Target, a MobA-like NTP transferase domain-containing protein from Alphaproteobacteria: MTRVALVLAAGLATRFGSDKLSAPLNGEPLLFHAIRAARAAPVSRVIVVARRGLETGIWESSPPVEIVRIASTSLSQSLQAGIAAAATADGAFVFLGDMPRIPLGIAERLAHAIGDGFAAMPREGGRPGHPVLLSARAFPAIAGLTGDQGAGKLLRQRPDVVFVDCTDPAIHADVDVPADLAQLRSGTEPG

Starting minibinder: QHLTWEEKKKNMEDQVAEVRRRGFKDIRVDYKYLHVLVRVGNEIFFFDFMKYDEKSQLLYEDLLA

Structure prediction before any mutation:
Amino acid sequence: MTRVALVLAAGLATRFGSDKLSAPLNGEPLLFHAIRAARAAPVSRVIVVARRGLETGIWESSPPVEIVRIASTSLSQSLQAGIAAAATADGAFVFLGDMPRIPLGIAERLAHAIGDGFAAMPREGGRPGHPVLLSARAFPAIAGLTGDQGAGKLLRQRPDVVFVDCTDPAIHADVDVPADLAQLRSGTEPG
Amino acid sequence: QHLTWEEKKKNMEDQVAEVRRRGFKDIRVDYKYLHVLVRVGNEIFFFDFMKYDEKSQLLYEDLLA
């Protein structure tokens, strides 16, 4: 069974006021935290779907990181590009580039839990989060998504989605505005 | 501008032919969704001709950047 990890990083940061994914968190770009979480997943490769010009870093050793460049800023088209690049994979984890605190063990738990499921998601306080593990059976349905729709829209109405309960709210924590990033910076805040 | 599926497919095919003429060799075309993936070194360029039809020259210019 061959799985890949997708990191969706093509969106605009209009509410952030600057290049959000390149903004430093603990001395490296916000995006790099998400890529590191994806590289900890049980995958043969990581696929970063990025807008043109975004720095994605240099990632040595296994699993390799491949970069897919797209012009679109929509979440649905980012996901579609990642799935196209995943090609013949048996499944794909979907990570978001603006979620820097995803617990490193959660993807393995999804992989162990999914069985024959259509997909698996972590759930905290009754609320599903990221990453999402998609089986290959979900890949054709991704083509029907539009605009800012992600995998969650596809999965809400299915009885064959497996949920893995956890207590870490970081599976919901994205960075949207500068204050979000300021709150994530550990006790090394300036001034 | 509302292009038909056939017009979008033609635009895709014209762009792929130009990309091939310019020497890019690792090209995957999906005729169901009108997607093109072009691998150049360590990067893959993804083009969606179903939804990105307004700037037919962008595929070529993106690869030169």
């Amino acid at each position: 069974m061959t799985r890949v990890a997708l990191v969706l990083a093509a969106g605009l940061a209009t509410r952030f006021g600057s290049d959000k994914l390149s903004a430093p968190l603990n001395g490296e770009p916000l995006l790099f935290h998400a890529i590191r979480a994806a590289r900890a997943a049980p995958v043969s490769r990581v696929i970063v779907v990025a807008r043109r010009g975004l720095e994605t870093g240099i990632w040595e050793s296994s699993p390799p990181v491949e970069i897919v460049r797209i012009a679109s800023t929509s979440l649905s088209q980012s996901l579609q590009a990642g799935i196209a690049a995943a090609a013949t994979a048996d499944g794909a984890f979907v990570f978001l580039g603006d979620m820097p605190r995803i617990p490193l063990g959660i993807a393995e738990r999804l992989a162990h839990a999914i069985g024959d499921g259509f997909a698996a998601m972590p759930r905290e306080g009754g609320r599903p989060g990221h990453p999402v593990l998609l089986s290959a059976r979900a890949f054709p349905a991704i083509a029907g998504l539009t605009g800012d729709q992600g995998a969650g829209k596809l999965l809400r109405q299915r009885p064959d989605v497996v949920f893995v309960d956890c207590t870490d709210p970081a599976i919901h924590a994205d960075v949207d505005v500068p204050a979000d990033l300021a709150q994530l910076r550990s006790g090394t805040e300036p001034g | 501008q509302h292009l038909t599926w056939e017009e979008k497919k033609k635009n895709m095919e014209d762009q792929v032919a130009e990309v091939r003429r310019r020497g890019f060799k690792d090209i995957r075309v999906d005729y169901k969704y009108l997607h093109v993936l072009v691998r150049v070194g360590n990067e893959i360029f993804f083009f969606d001709f179903m939804k990105y039809d307004e700037k037919s020259q962008l595929l070529y210019e993106d690869l030169l950047a």

Structures and effects alike were computed, not measured, with each effect drawn from a comparison of predicted interfaces.

## Variant 1: F45W

The starting design served as the first reference. Its Phe45, on strand 3, lay against target Arg52 and Arg69. F45W left the binder predicted to bind about as tightly and was not kept. Tryptophan met both arginines and binder Ile44 reached target Glu66, suggesting room for a larger ring but little benefit.

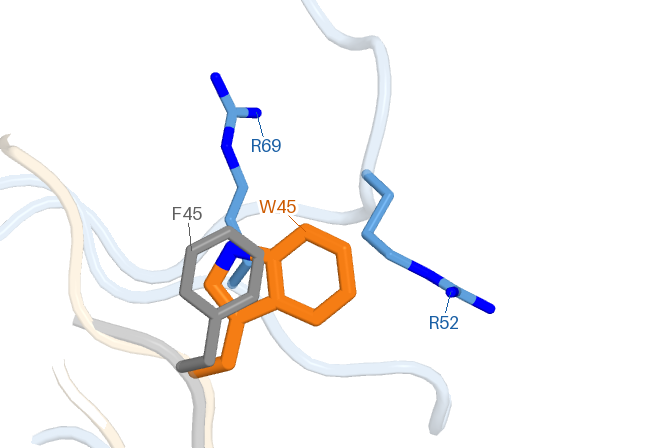
F45W beside target Arg52 and Arg69, with the old side chain gray, the new one orange and target residues blue. Only one of the repeated predictions is pictured each time, with dashes for its possible hydrogen bonds; the text follows the consensus of the predictions, so the two can differ.

## Variant 2: A65G

The binder's terminal Ala65 had no stable target contact. With A65G in place, predicted binding stayed level, and the reference stood. Glycine was equally uninvolved, so the methyl group appeared dispensable.

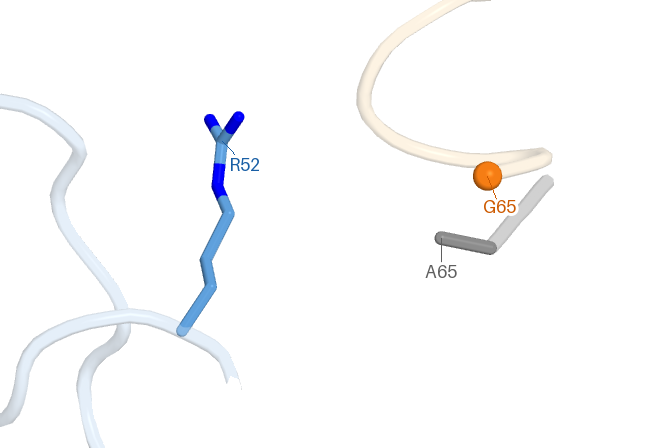
A65G, shown with target Arg52.

## Variant 3: L37I/F46M

Binder Leu37, on strand 2, touched target Ala84. Binder Phe46, on strand 3, covered target Ile70, Ala81 and Ala84 and paired its backbone with Arg69. The affinity of L37I/F46M was estimated to be far below that of the reference, and the pair was rejected. The binder could not be placed reliably. Losing the ring or altering the neighbouring side chain's branching may have spoiled the hydrophobic fit.

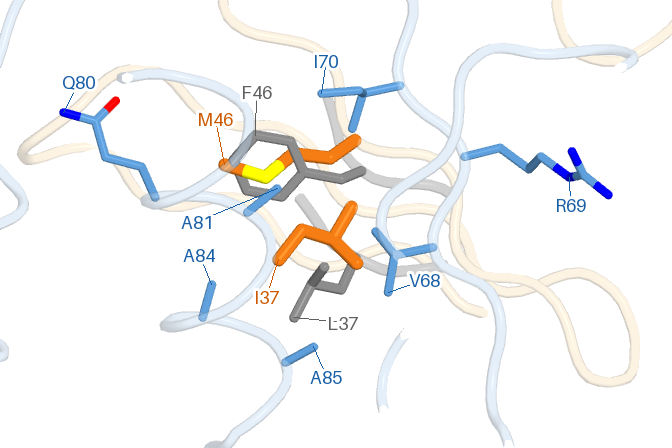
L37I/F46M with target residues including Ile70, Ala81 and Ala84.

## Variant 4: D62L

Binder Asp62, on helix 2, formed a salt bridge with target Arg52. Set against the reference, D62L was indistinguishable in predicted binding and was not kept. Leucine still rested against the arginine and added a backbone hydrogen bond, perhaps offsetting the lost charge pair.

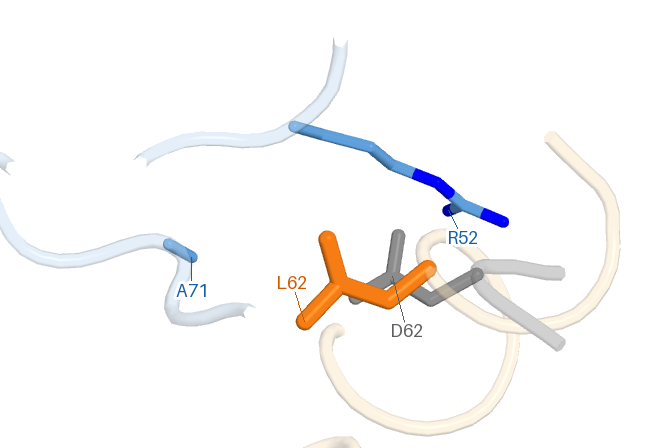
D62L with target Arg52 and Ala71.

## Variant 5: V19L

V19L enlarged a residue on binder helix 1 that had no consistent target contact. The computed verdict was a gain, and this variant became the reference. Leu19 also stayed off the interface, but binder Leu59 now met target Arg52 and Ile70. Altered packing within the binder may have positioned helix 2 more favorably.

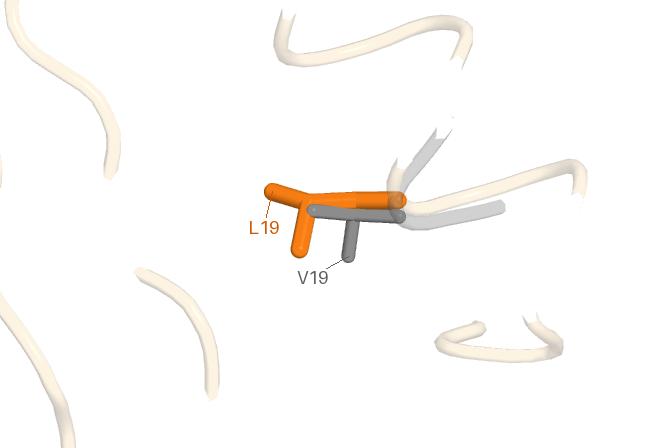
V19L, with no target residue near enough to show.

## Variant 6: F45D/Y52V

In the new reference, binder Phe45 touched target Arg69, while binder loop residue Tyr52 had no stable target partner. F45D/Y52V left the binder predicted to bind less tightly and was dropped. Asp45 formed a salt bridge with target Arg52, and Val52 stayed uninvolved. Binder Leu59 lost target Arg52 and Ile70, and binder Lys51 lost a hydrogen bond to the backbone of target Leu145. These losses may have outweighed the new bridge, though this variant could not separate the mutations.

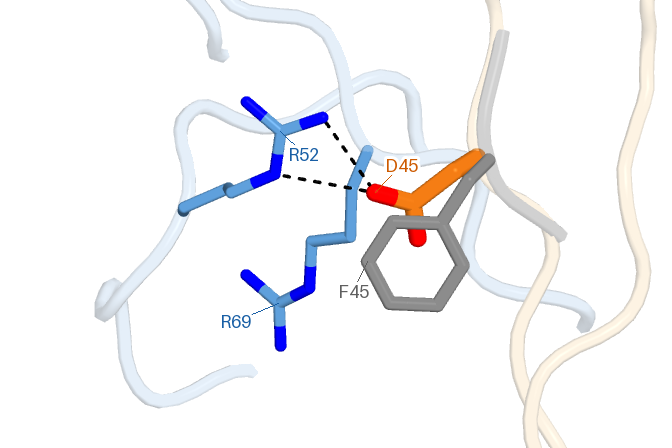
F45D with target Arg52 and Arg69.

## Variant 7: F46Y

Binder Phe46 lay on the target's Ile70, Ala81 and Ala84 patch. With F46Y in place, predicted binding held level, and phenylalanine was retained. Tyrosine preserved that packing and the backbone bond to target Arg69, although binder Leu59 lost contacts. The patch apparently accepted either ring.

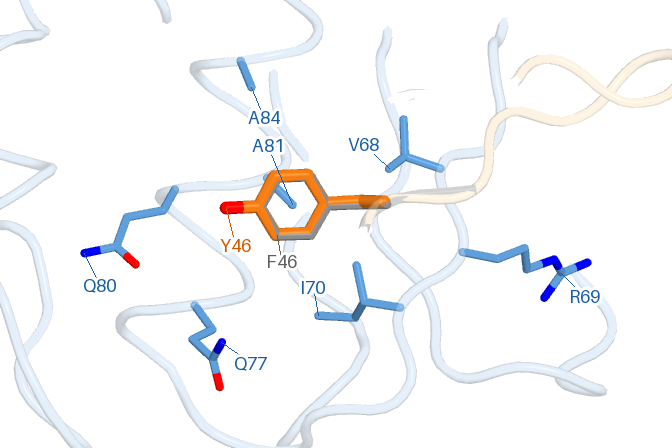
F46Y with target residues including Arg69, Ile70, Ala81 and Ala84.

## Variant 8: F45D

F45D, now alone, removed the binder ring lying against target Arg69. Affinity was estimated to be lower than that of the reference, and the mutation was discarded. Asp45 again paired with target Arg52, while binder Asp62 lost its own bridge to that residue. The aspartates probably competed for one partner, so ring packing was sacrificed for little return.

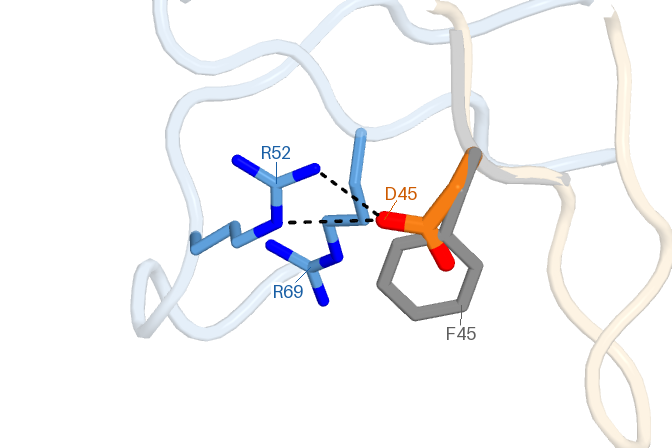
The single mutation F45D with target Arg52 and Arg69.

## Variant 9: E43T

Binder Glu43, on strand 3, contacted target Ile67 and formed a salt bridge with Arg69. Compared with the reference, E43T was far inferior in predicted binding and was rejected. Threonine only grazed both residues, and binder Leu59 lost packing, although new contacts appeared elsewhere. A short, neutral side chain probably could not replace glutamate's reach and charge.

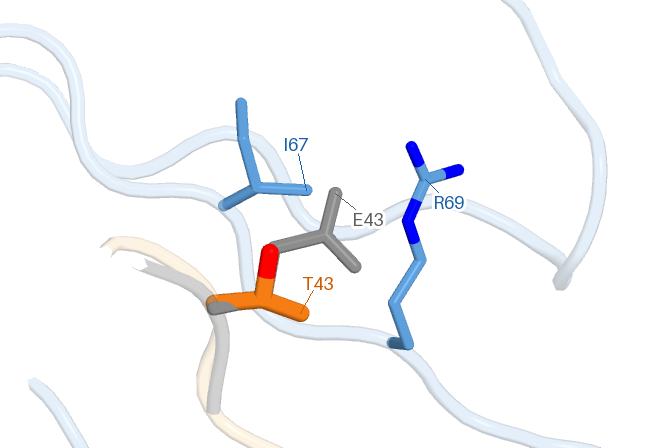
E43T with target Ile67 and Arg69.

## Variant 10: Y52F/D53N

Y52F/D53N removed a hydroxyl and a negative charge from binder loop residues without lasting target contacts. The prediction was a gain, and the variant became the reference. Neither new residue engaged the target, but binder Asn42 paired its backbone with target Ile67, and binder Leu37 reached target Ala85. Some contacts were lost, and binder Arg39 approached the like-charged target Arg45. Extended strand pairing may have helped, but neither mutation could be credited individually.

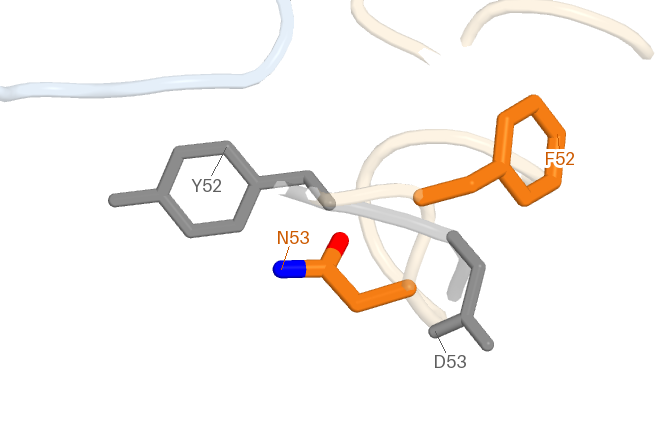
Y52F/D53N, with the old binder overlaid on the new pose and no target residue near enough to show.

## Variant 11: L59F

Binder Leu59, on helix 2, nestled among target Arg52, Arg69, Ile70 and Ala71. L59F left the binder expected to bind about as tightly and was not adopted. Phenylalanine touched the same residues, with gains and losses elsewhere, suggesting that either large hydrophobic group could fill this site.

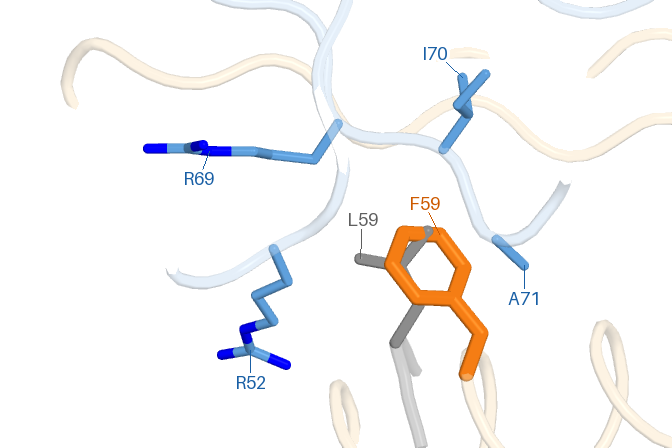
L59F with target Arg52, Arg69, Ile70 and Ala71.

## Variant 12: E43D/L58W

Binder Glu43 touched target Ile67 and bridged to Arg69, while binder Leu58, on helix 2, leaned on target Arg52. With E43D/L58W in place, predicted binding fell sharply, and the reference stood. Asp43 kept the salt bridge but lost target Ile67, and Trp58 made no stable contact. The binder shifted and lost its Asn42 backbone pairing. The shorter acid, the bulkier ring or both could have been responsible.

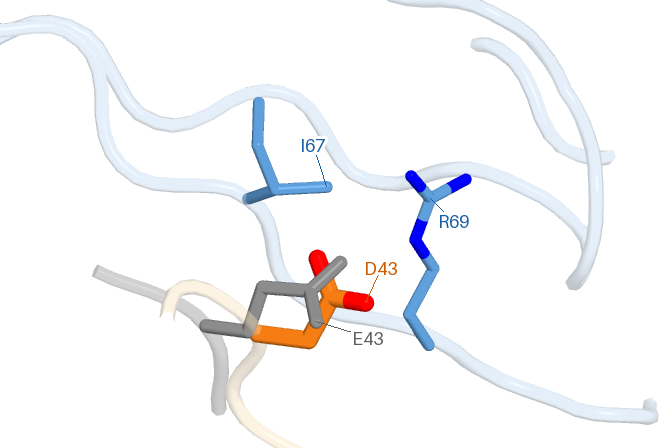
E43D with target Ile67 and Arg69.

## Variant 13: Q15M/F45Y

Binder Gln15, on helix 1, had no regular target partner, and binder Phe45 now only brushed target Arg69. The affinity of Q15M/F45Y was estimated to exceed that of the reference, which it replaced. Met15 remained off the interface, while Tyr45 settled against target Arg69. Closer contact between ring and arginine was a plausible cause, but an indirect effect of Met15 could not be excluded.

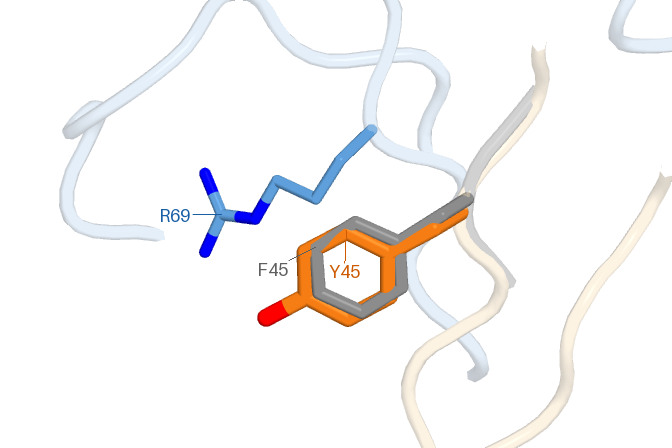
F45Y with target Arg69.

## Variant 14: R28I/L59S

Binder Arg28, on strand 1, hydrogen-bonded to the backbone of target Ala84, and binder Leu59 contacted target Arg52, Arg69, Ile70 and Ala71. Against the reference, R28I/L59S was far inferior in modelled binding and was discarded. Neither replacement held a target contact, and the binder shifted, exchanging several other contacts. The pair probably removed anchoring interactions, though each mutation's share was unresolved.

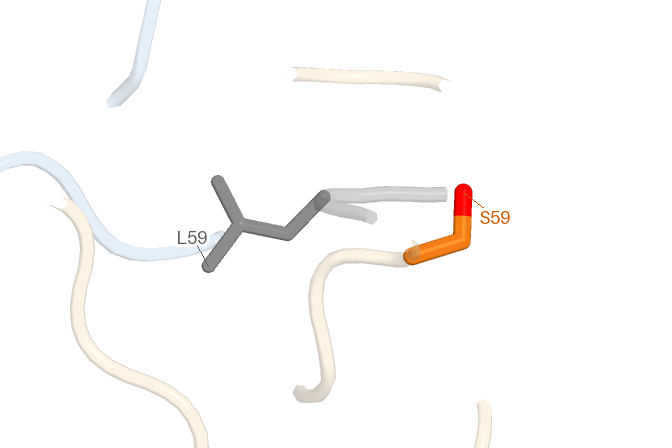
L59S, with the old binder overlaid on the new pose and no target residue near enough to show.

## Variant 15: K55R

K55R replaced a lysine on binder helix 2 that only skimmed target Arg52 and Ala71. The computed verdict was neutral, and the reference was unchanged. Arginine rested against target Ala71, a contact that apparently added little.

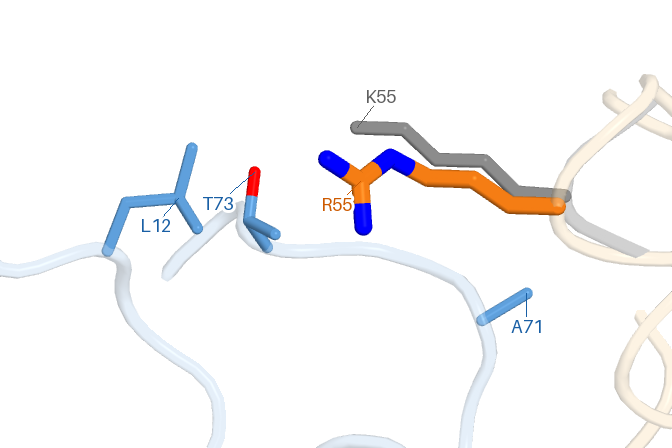
K55R with target Leu12, Ala71 and Thr73.

## Final design and target preferences

The best design, variant 13, carried Q15M/V19L/F45Y/Y52F/D53N and was predicted to bind far better than the starting design.

Final sequence: QHLTWEEKKKNMEDMVAELRRRGFKDIRVDYKYLHVLVRVGNEIYFFDFMKFNEKSQLLYEDLLA

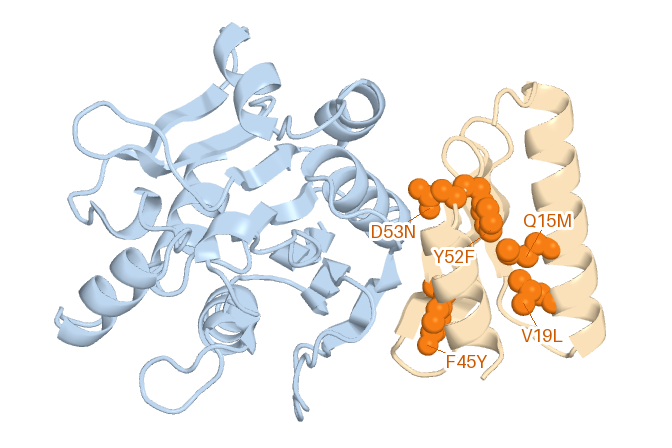
The final complex, with the target pale blue, the binder pale orange and side chains that differ from the start as orange spheres.

The predictions favored a binder that paired backbones with the target strand at Ile67 and Arg69, through binder Asn42, Ile44 and Phe46. Along that binder segment, they favored a long acidic glutamate at 43 and an aromatic ring at 45, both facing target Arg69, and phenylalanine or tyrosine at 46 over target Ile70, Ala81 and Ala84. On binder helix 2, leucine or phenylalanine suited position 59, whereas the charge at 62 was replaceable. Binder Arg28, Leu37 and Leu58 appeared worth preserving, although they were changed only in paired mutations.

The predictions disfavored threonine at binder position 43 and aspartate at 45, along with the pairs L37I/F46M, E43D/L58W and R28I/L59S. Every predicted gain included a mutation without stable target contact, so positions that may support the interface indirectly also merited attention.